# Reshaping an antibody against a DUF4274 domain protein

The binder covered a surface made of a short loop and the lysine-rich helix that follows it, with a second helix at the edge. That surface belonged to a DUF4274 domain-containing protein from Erysipelotrichaceae, and the binder was an antibody Fv. All structures and binding outcomes here were computed, and none were measured.

Target: MTYEDMQKQIDQYNWDDVFEFVKNLLNEPLCDLALAIKIFYLGDGYGFLINGNSCQNAWNTLMQKLYQDILAGKYKNNHPYEIPLTKVQVYKMKKMNIPPVFYEGYEGD

Starting design: VH: QVQLVESGGGVVQPGRSLRLSCAASGFTFSDDDMHWVRQAPGKGLEWVALILNSGRFKYYSDSVKGRFTISRDNSKNTLYLQLKSLRPDDTAVYYCVGIEVYEDGYYLEHWGQGTLVTVSS VL: DIQMTQSPSSLSASIGDRVTITCRASRHIGDFLNWYQHKPGRAPKLLIYEASNLQAGVPSRFSGSGSGTDFTFTISSLQPEDFATYYCQQGNSARPAFGGGTKVDIK

Modelled complex:
């Protein structure tokens, strides 16, 4: 599966489905930080970070693991990316001391 | 002095297209995320679309997804909304909205005067 | 998407009255709720941001409270310029949503 195929598939993914597809994509050798961050925000990562979801469900379990894997450096900067958040959202994350990896992006070089 | 001026509204038949423009001045347009919000006659405000400051990320309400396209030209300080496959329930005043965020978290919202789109046979 | 249920849809009040409007989110949105005033022929005006913070230049008779799913907007003593339609709006996501609005009429 090419990197472009992975991006296309996650863009078309129905988040009301079971999460096995997303878990498999996150474990693909080509999955880098750009794609991991993209998946995180498509799955409502902003809501996960800011609202403190207290429900224990499959979605929360997925998002907790993805959050920790991103923090642990599992995914590398292989492609440039922008963060899909408004300036208001980014400010709120900074105010809450959310780790910068979730709002800084990567320009490449 | 911040100004947002919408244009391109008018009367069109169902199934036709329009392109709305929003000319911005008095602030650094390329720094701000921009929205379109509409209000149908006798109805409340409805969010329509968002484009982030770089122009790369776009979001749409379910009522317009697939029919409307938001875009911006940061070199011309202009926001656009392409309205395709228009329906009578798209009849509304369309506002462009800019959100300015300061370092201390203070928000300034800038709203245009609106442009009327009427979709009728 | 997050739905906002605003009530009442309209009310009649006299100058000097205390006016209370409520807004309920379909899921937890923290404090990311804004309140707007809208008068015919004018652009909407942000009054309250993040549930309870008064926007600069907005009179202190306006206030907001609440968090999570239930929010309240209050005008402590209604003035002639306050007859308008008021909207709540959640800004918790890139897909904001407005409440249905509350029209505040004289009497």
């Amino acid at each position: 599966m090419t990197y472009e195929d992975m991006q296309k598939q996650i863009d078309q993914y129905n988040w009301d489905d079971v999460f096995e597809f997303v878990k498999n994509l996150l474990n693909e050798p080509l999955c880098d930080l750009a794609l991991a961050i993209k998946i995180f925000y498509l799955g409502d990562g902003y809501g996960f970070l800011i609202n403190g979801n207290s429900c224990q469900n499959a979605w929360n379990t997925l998002m907790q693991k993805l959050y920790q894997d991103i923090l642990a450096g599992k995914y590398k900067n292989n492609h440039p990316y922008e963060i899909p958040l408004t300036k208001v959202q980014v400010y709120k994350m900074k105010k809450m001391n959310i780790p910068p990896v979730f709002y800084e992006g990567y320009e490449g070089d | 002095q911040v100004q947002l001026v919408e244009s391109g509204g008018g009367v069109v038949q169902p199934g036709r297209s329009l392109r709305l423009s929003c000319a911005a001045s008095g602030f650094t347009f390329s720094d701000d995320d921009m929205h379109w919000v509409r209000q149908a006659p006798g109805k409340g405000l409805e969010w329509v679309a968002l484009i982030l400051n770089s122009g790369r990320f776009k979001y749409y309400s379910d009522s317009v997804k697939g029919r409307f396209t938001i875009s911006r030209d940061n070199s011309k300080n202009t926001l656009y909304l392409q309205l395709k496959s228009l329906r009578p329930d798209d009849t509304a005043v369309y506002y462009c909205v800019g959100i300015e965020v300061y370092e201390d978290g203070y928000y300034l919202e800038h709203w245009g005067q609106g442009t009327l789109v009427t979709v009728s046979s | 998407d997050i739905q906002m249920t605003q009530s009442p849809s309209s009310l009649s009040a006299s100058i000097g009255d205390r006016v209370t409007i409520t807004c309920r989110a379909s899921r937890h949105i923290g404090d990311f709720l804004n309140w707007y005033q809208h008068k015919p022929g004018r652009a909407p005006k942000l009054l309250i941001y993040e549930a309870s913070n008064l926007q600069a230049g907005v009179p202190s008779r306006f206030s907001g409270s609440g968090s999570g799913t239930d929010f309240t907007f209050t005008i402590s003593s209604l003035q002639p310029e306050d007859f308008a339609t008021y909207y709540c709006q959640q800004g918790n996501s890139a897909r904001p949503a407005f409440g249905g609005g509350t029209k505040v009429d004289i009497k």

H: and L: mark the antibody's heavy and light chains, each numbered sequentially, and residues without a prefix belong to the target. A script chose the changes and applied them to the running best, initially the starting design.

Trial 1. H:Phe57Leu replaced a CDR-H2 ring that lay against Glu82 and Pro84 in the target loop. There was reason to expect much weaker binding. The variant could not be placed reliably on the target. Aromatic rings stack well on proline, and leucine probably could not supply that flat face.

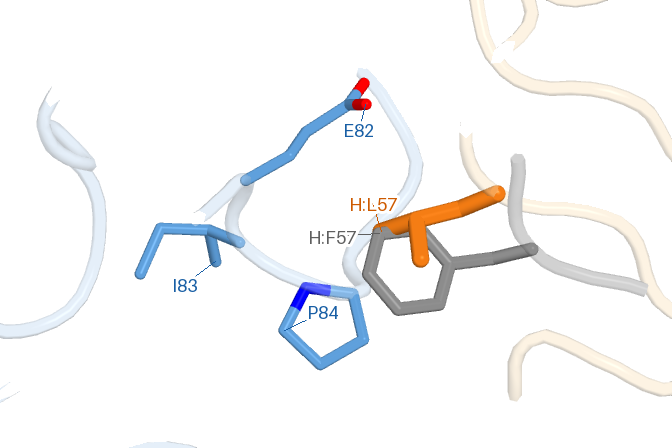
H:Phe57Leu near Glu82, Ile83 and Pro84, with the old side chain gray, the new one orange and target residues blue. Dashes in these pictures mark polar contacts in a single prediction; some don't hold up in repeat predictions, and the text doesn't count them.

Trial 2. H:Leu50Phe enlarged a CDR-H2 residue that only grazed Thr86. The variant was predicted to bind far worse, and its position on the target was uncertain. So small a contact hardly explains this, though the ring may have disturbed the antibody's own packing.

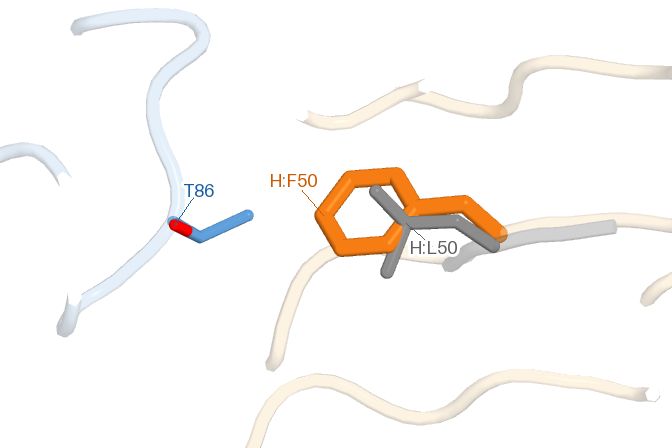
H:Leu50Phe beside Thr86, with the variant laid onto the earlier design's pose.

Trial 3. H:Leu52Met altered the CDR-H2 side chain resting on Pro84, Leu85 and Thr86. Predicted affinity stood below that of the running best. Methionine reached the same residues, but the salt bridge from L:Asp31 to Lys92 disappeared. Leucine's compact, branched shape may have seated the loop better.

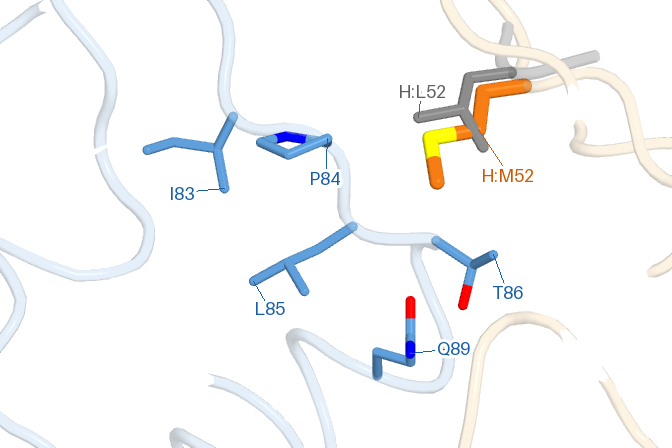
H:Leu52Met with Ile83, Pro84, Leu85, Thr86 and Gln89.

Trial 4. H:Phe57Met put a flexible chain in place of the ring on Glu82 and Pro84. Binding was expected to weaken, and no dependable arrangement of the complex emerged. Together with the leucine result, this suggested that hydrophobicity alone was not enough here.

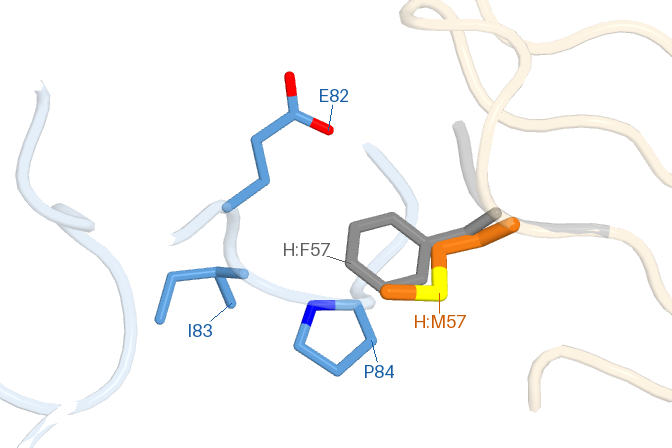
H:Phe57Met near Glu82, Ile83 and Pro84.

Trial 5. H:Asp33Ser and H:Gly105Tyr came together. The CDR-H1 aspartate had leaned on Thr86 and hydrogen-bonded to the Lys87 backbone, while the CDR-H3 glycine bonded to Tyr91 through its own backbone. The variant bound far worse in the prediction, with no trustworthy placement. Serine may have been too short to reach Lys87, but the two effects could not be separated.

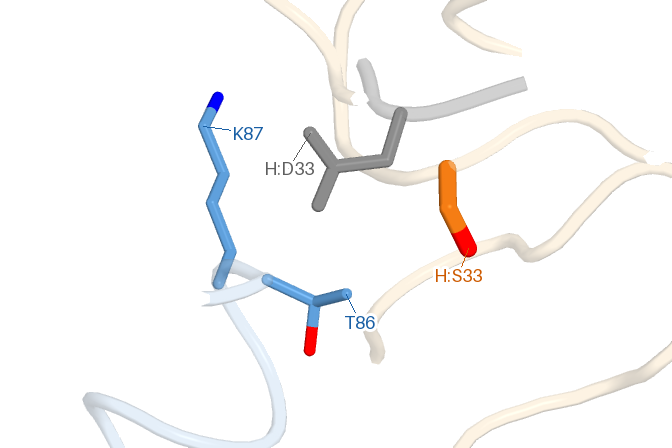
H:Asp33Ser beside Thr86 and Lys87.

Trial 6. H:Leu50Asn made the residue brushing Thr86 polar. Computed affinity fell below that of the running best. Asparagine still scarcely met Thr86, and L:Asn92 gained contacts with Val88 and Gln89. However, H:Tyr59 lost its hydrogen bond to the Pro84 backbone, and the salt bridges from L:Arg27 to Asp44 and L:Glu50 to Lys95 broke. These distant effects hinted that the leucine helped position the binding loops.

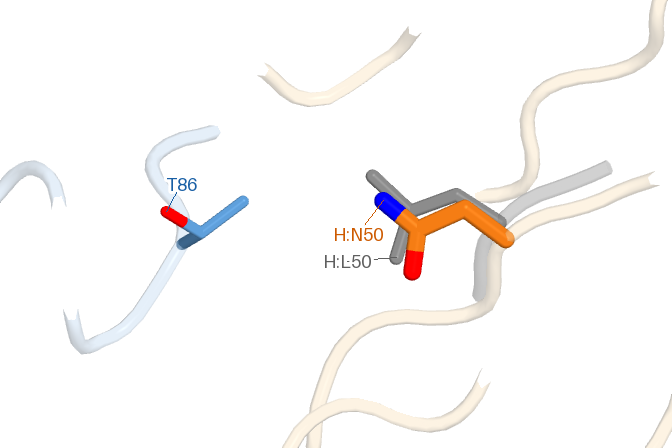
H:Leu50Asn beside Thr86.

Trial 7. H:Leu52Ser shrank the residue covering Pro84 through Thr86, and L:His28Thr replaced a CDR-L1 residue at the fringe of Asn51. There were grounds to expect much weaker binding, and the complex could not be modelled with confidence. Losing leucine's nonpolar surface was a plausible cause, although neither change was tested alone.

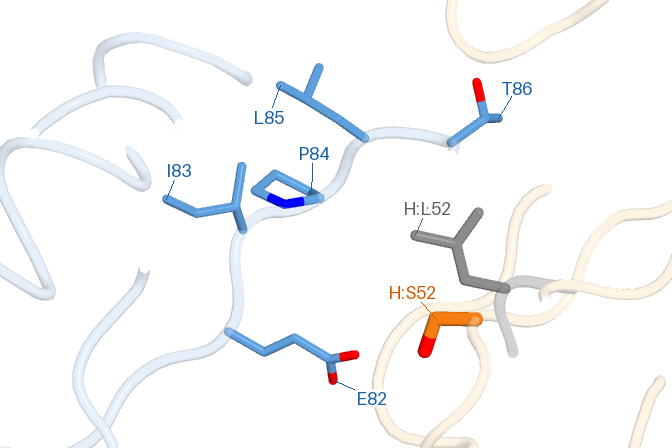
H:Leu52Ser against the target loop from Glu82 to Thr86.

Trial 8. H:Gly105Leu added a side chain where the backbone hydrogen-bonded to Tyr91. The variant was predicted to bind about as well, and was not kept. The bond survived, H:Asp104 formed a salt bridge with Lys94, and H:Tyr107 settled against Tyr91. A backbone contact can tolerate a new side chain, though why the extra contacts brought no gain was unclear.

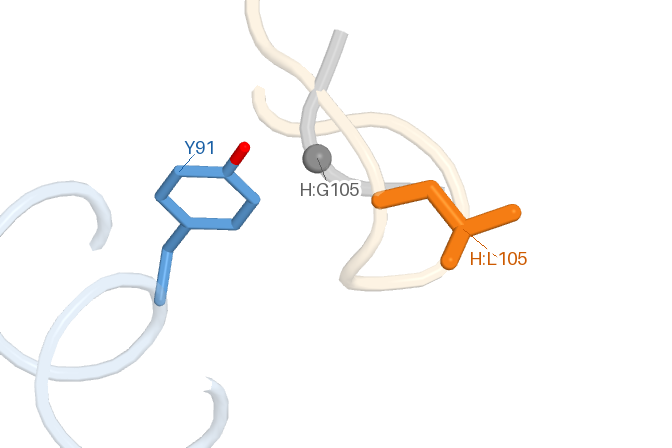
H:Gly105Leu near Tyr91, with the old binder laid onto the new pose.

Trial 9. L:Asn92Asp charged a CDR-L3 residue that only skimmed Tyr46, Ile50, Asn51 and Gln89. Predicted affinity rose, and this became the running best. Aspartate formed a salt bridge with Lys92, a hydrogen bond to Tyr46, and bonds from its backbone to Tyr46 and Gln89. L:Asp31 switched from Lys92 to Lys95, while L:Arg27 left Asp44 and L:Phe32 left Ile50. Closer engagement of this previously loose site probably outweighed those losses.

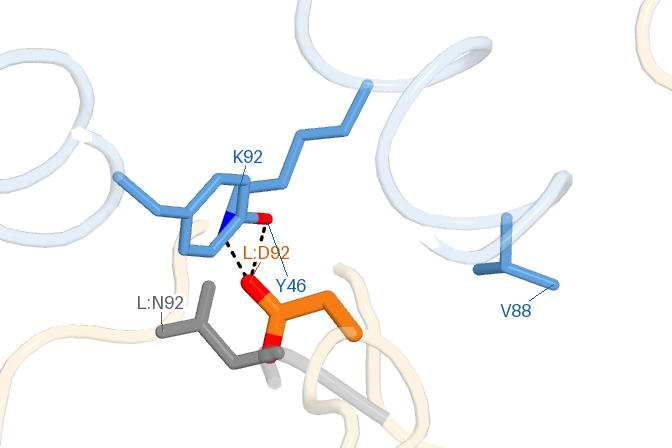
L:Asn92Asp with Tyr46, Val88 and Lys92, the old binder laid onto the new pose.

Trial 10. L:Asp92Phe removed the new carboxylate that held Tyr46 and Lys92. Binding was expected to be neither stronger nor weaker, so aspartate stayed. The ring rested on Tyr46 and Asn51, the backbone bond to Gln89 remained, and L:His28 gained a backbone bond to Asn51, although L:Asp31 lost Lys95. Aromatic packing apparently could stand in for charge here.

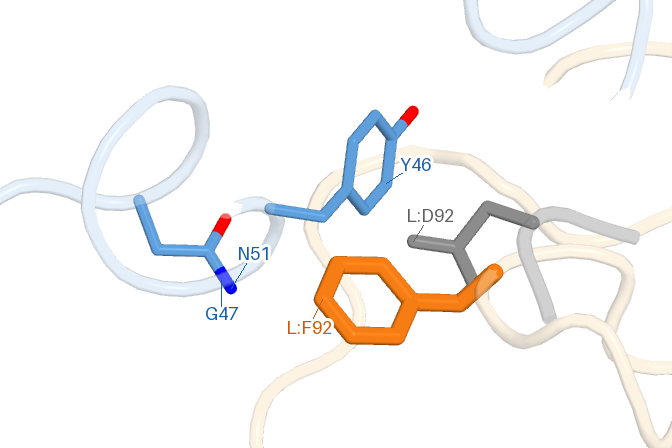
L:Asp92Phe with Tyr46, Gly47 and Asn51, the old binder laid onto the new pose.

Trial 11. L:Phe32Pro replaced a CDR-L1 ring lying against Tyr91 and Lys92. The variant was computed to bind far worse. Proline hardly reached Lys92, and although H:Tyr106 picked up Val88, the links from H:Asp31 to Lys87, H:Tyr59 to Pro84 and L:Asp31 to Lys95 all vanished. Proline likely covered too little of the helix and may also have distorted the antibody loop.

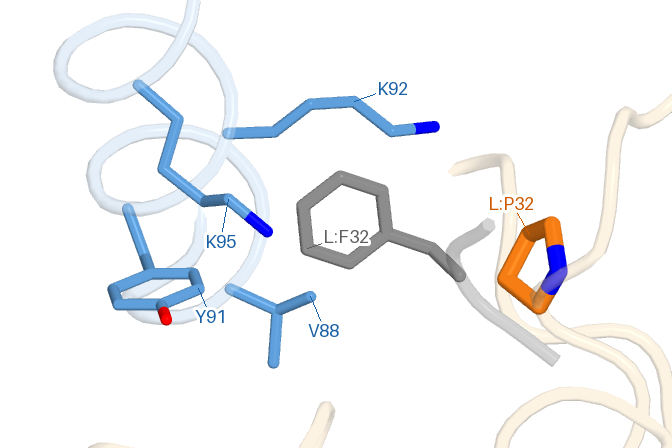
L:Phe32Pro facing Val88, Tyr91, Lys92 and Lys95.

Trial 12. H:Val101Lys altered a CDR-H3 residue nestled against Lys87, while L:Asp92Ile removed the aspartate bonded to Tyr46, Gln89 and Lys92. Predicted affinity stood far below that of the running best, with no reliable docking. Repulsion between the new lysine and Lys87 was possible, as was a poor fit for isoleucine, and the pairing left the cause open.

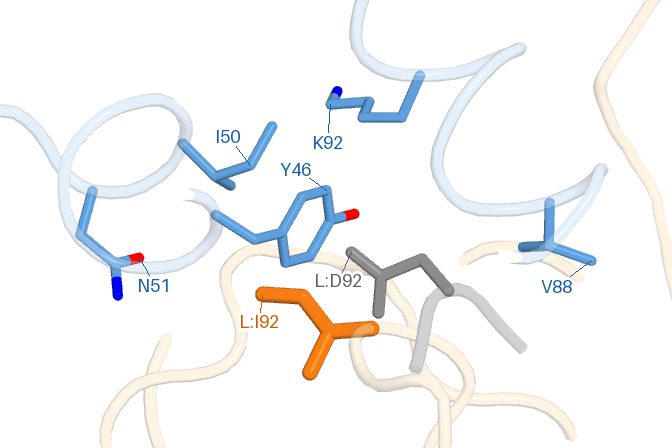
L:Asp92Ile among Tyr46, Ile50, Asn51, Val88 and Lys92.

Trial 13. H:Asn53His in CDR-H2 and L:Gly91Met in CDR-L3 replaced residues that lightly touched Lys87 and Val88, respectively. There was reason to expect stronger binding, and both were carried forward. Methionine packed against Val88, histidine only brushed Glu82, and L:Asp92 lost its backbone bond to Tyr46. Covering the nonpolar valine may have helped, but neither change could be credited alone.

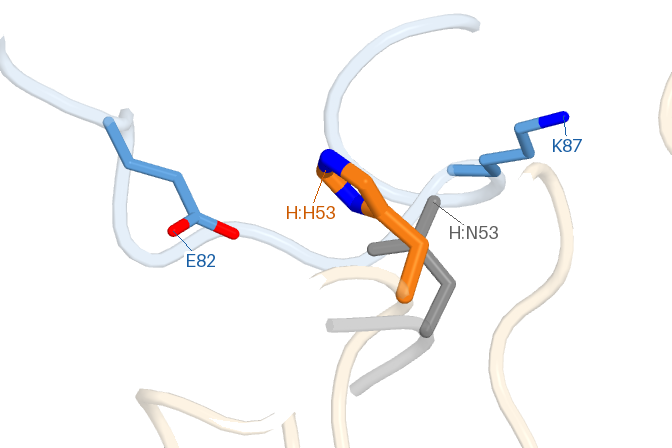
H:Asn53His with Glu82 and Lys87.

Trial 14. H:Asp33Tyr put a large ring where aspartate hydrogen-bonded to the Lys87 backbone. The variant was predicted to bind far worse. Tyrosine lay on Thr86 and Val88 without making that bond, and H:Leu50 pressed on Thr86. Meanwhile L:Met91 lost Val88 and L:Glu50 lost Lys95. The ring seemed to trade a well-placed polar contact for bulk that displaced a neighbour.

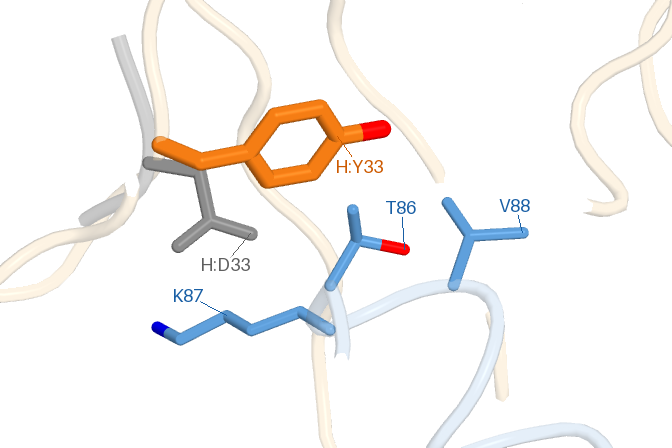
H:Asp33Tyr beside Thr86, Lys87 and Val88.

Trial 15. L:Phe32Met replaced the ring that by now touched Val88, Tyr91 and Lys92. Modelled affinity stood level with that of the running best, and phenylalanine was retained. Methionine held Val88 and Lys92 but not Tyr91, and L:Asp92 no longer packed closely on Lys92. Set beside proline, this suggested that a sizeable hydrophobic side chain mattered more than aromaticity.

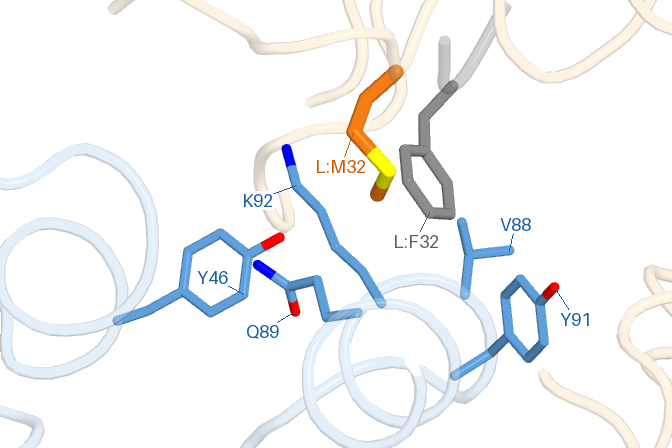
L:Phe32Met with Tyr46, Val88, Gln89, Tyr91 and Lys92.

Trial 16. H:Glu100Asp shortened a CDR-H3 residue that had no consistent contact with the target. Binding was expected to strengthen, and the variant became the running best. Aspartate formed a salt bridge with Lys87. Since the charge was unchanged, the shorter chain probably held its carboxylate in a better position.

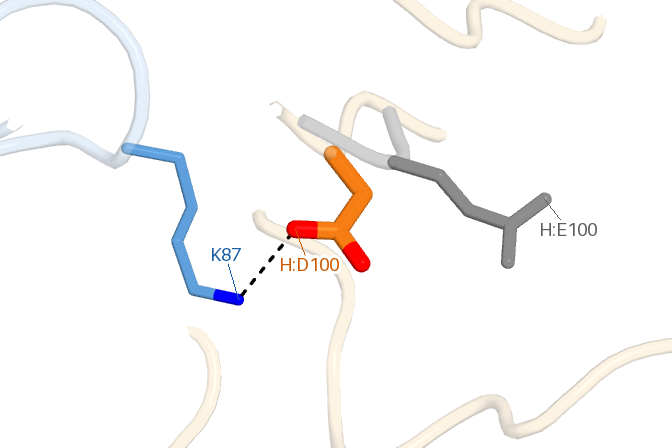
H:Glu100Asp with Lys87.

Trial 17. H:Leu52Tyr placed an aromatic residue at the site resting on Pro84, Leu85 and Thr86. The variant bound worse in the prediction. Tyrosine kept that packing and added hydrogen bonds to the backbone of those residues, while L:Asp92 gained a backbone bond to Gln89. The contacts did not explain the decline, though leucine may simply have fitted with less strain.

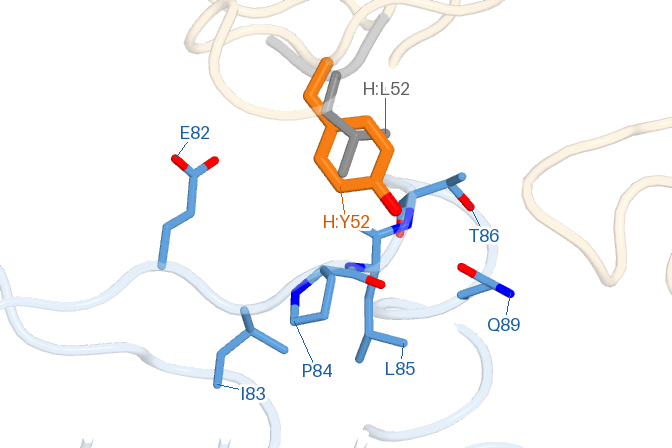
H:Leu52Tyr with the Glu82 to Thr86 loop and Gln89.

Trial 18. H:Asp33Arg reversed the charge of the residue packed against Lys87 and bonded to its backbone, while H:Asp104Leu altered a CDR-H3 residue in faint contact with Tyr91. Predicted affinity fell far below that of the running best, and the binding arrangement was uncertain. A bulky cation beside Lys87 was a plausible problem, but the leucine may have contributed.

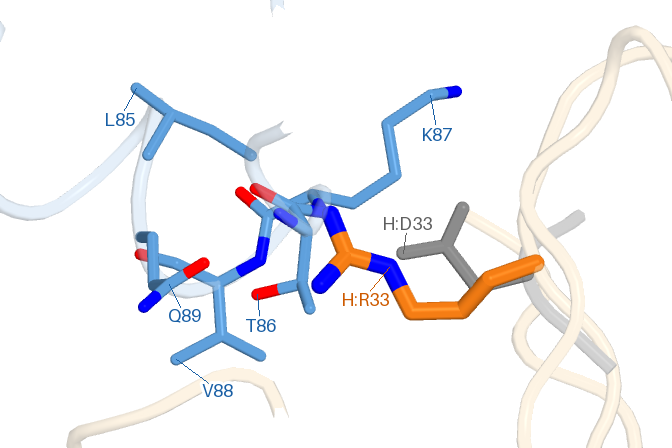
H:Asp33Arg near Leu85 through Gln89, with the variant laid onto the earlier design's pose.

The best design overall came from trial 16 and carried L:Asn92Asp, H:Asn53His, L:Gly91Met and H:Glu100Asp. It was predicted to bind far better than the start, with a confidently modelled interface in which H:His53 lay against Lys87.

Final design: VH: QVQLVESGGGVVQPGRSLRLSCAASGFTFSDDDMHWVRQAPGKGLEWVALILHSGRFKYYSDSVKGRFTISRDNSKNTLYLQLKSLRPDDTAVYYCVGIDVYEDGYYLEHWGQGTLVTVSS VL: DIQMTQSPSSLSASIGDRVTITCRASRHIGDFLNWYQHKPGRAPKLLIYEASNLQAGVPSRFSGSGSGTDFTFTISSLQPEDFATYYCQQMDSARPAFGGGTKVDIK

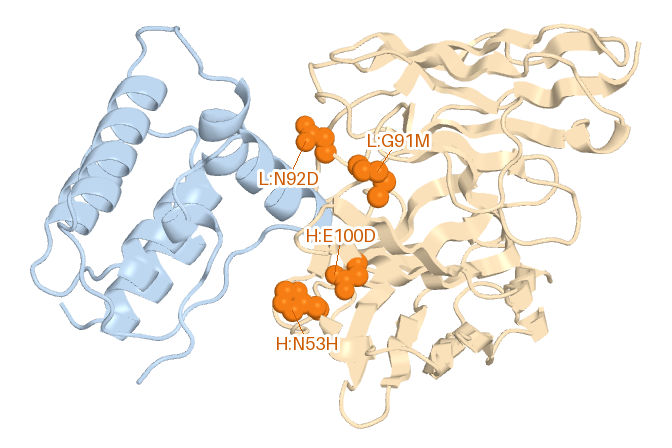
The whole final complex, with the target pale blue, the binder pale orange and side chains that differ from the start as orange spheres.

Along the target loop, the predictions favored an aromatic ring at H:57 over Glu82 and Pro84, and leucine at H:52 over Pro84 through Thr86, with leucine also preferred at H:50. Around Lys87 they favored short acids, H:Asp33 for the backbone and H:Asp100 for the charge, alongside H:Val101.

On the helix, the favored design covered Val88 with L:Met91 and a sizeable hydrophobic residue at L:32, either phenylalanine or methionine, and met Lys95 with L:Asp31 and L:Glu50. At L:92, aspartate engaging Tyr46 and Lys92 and phenylalanine packing on Tyr46 fared about equally.

The predictions argued against losing the H:57 ring, replacing H:Leu50 or H:Leu52, adding bulk at H:33 and putting proline at L:32. Positive charge near Lys87 also looked unfavorable, although it was only tried in paired changes.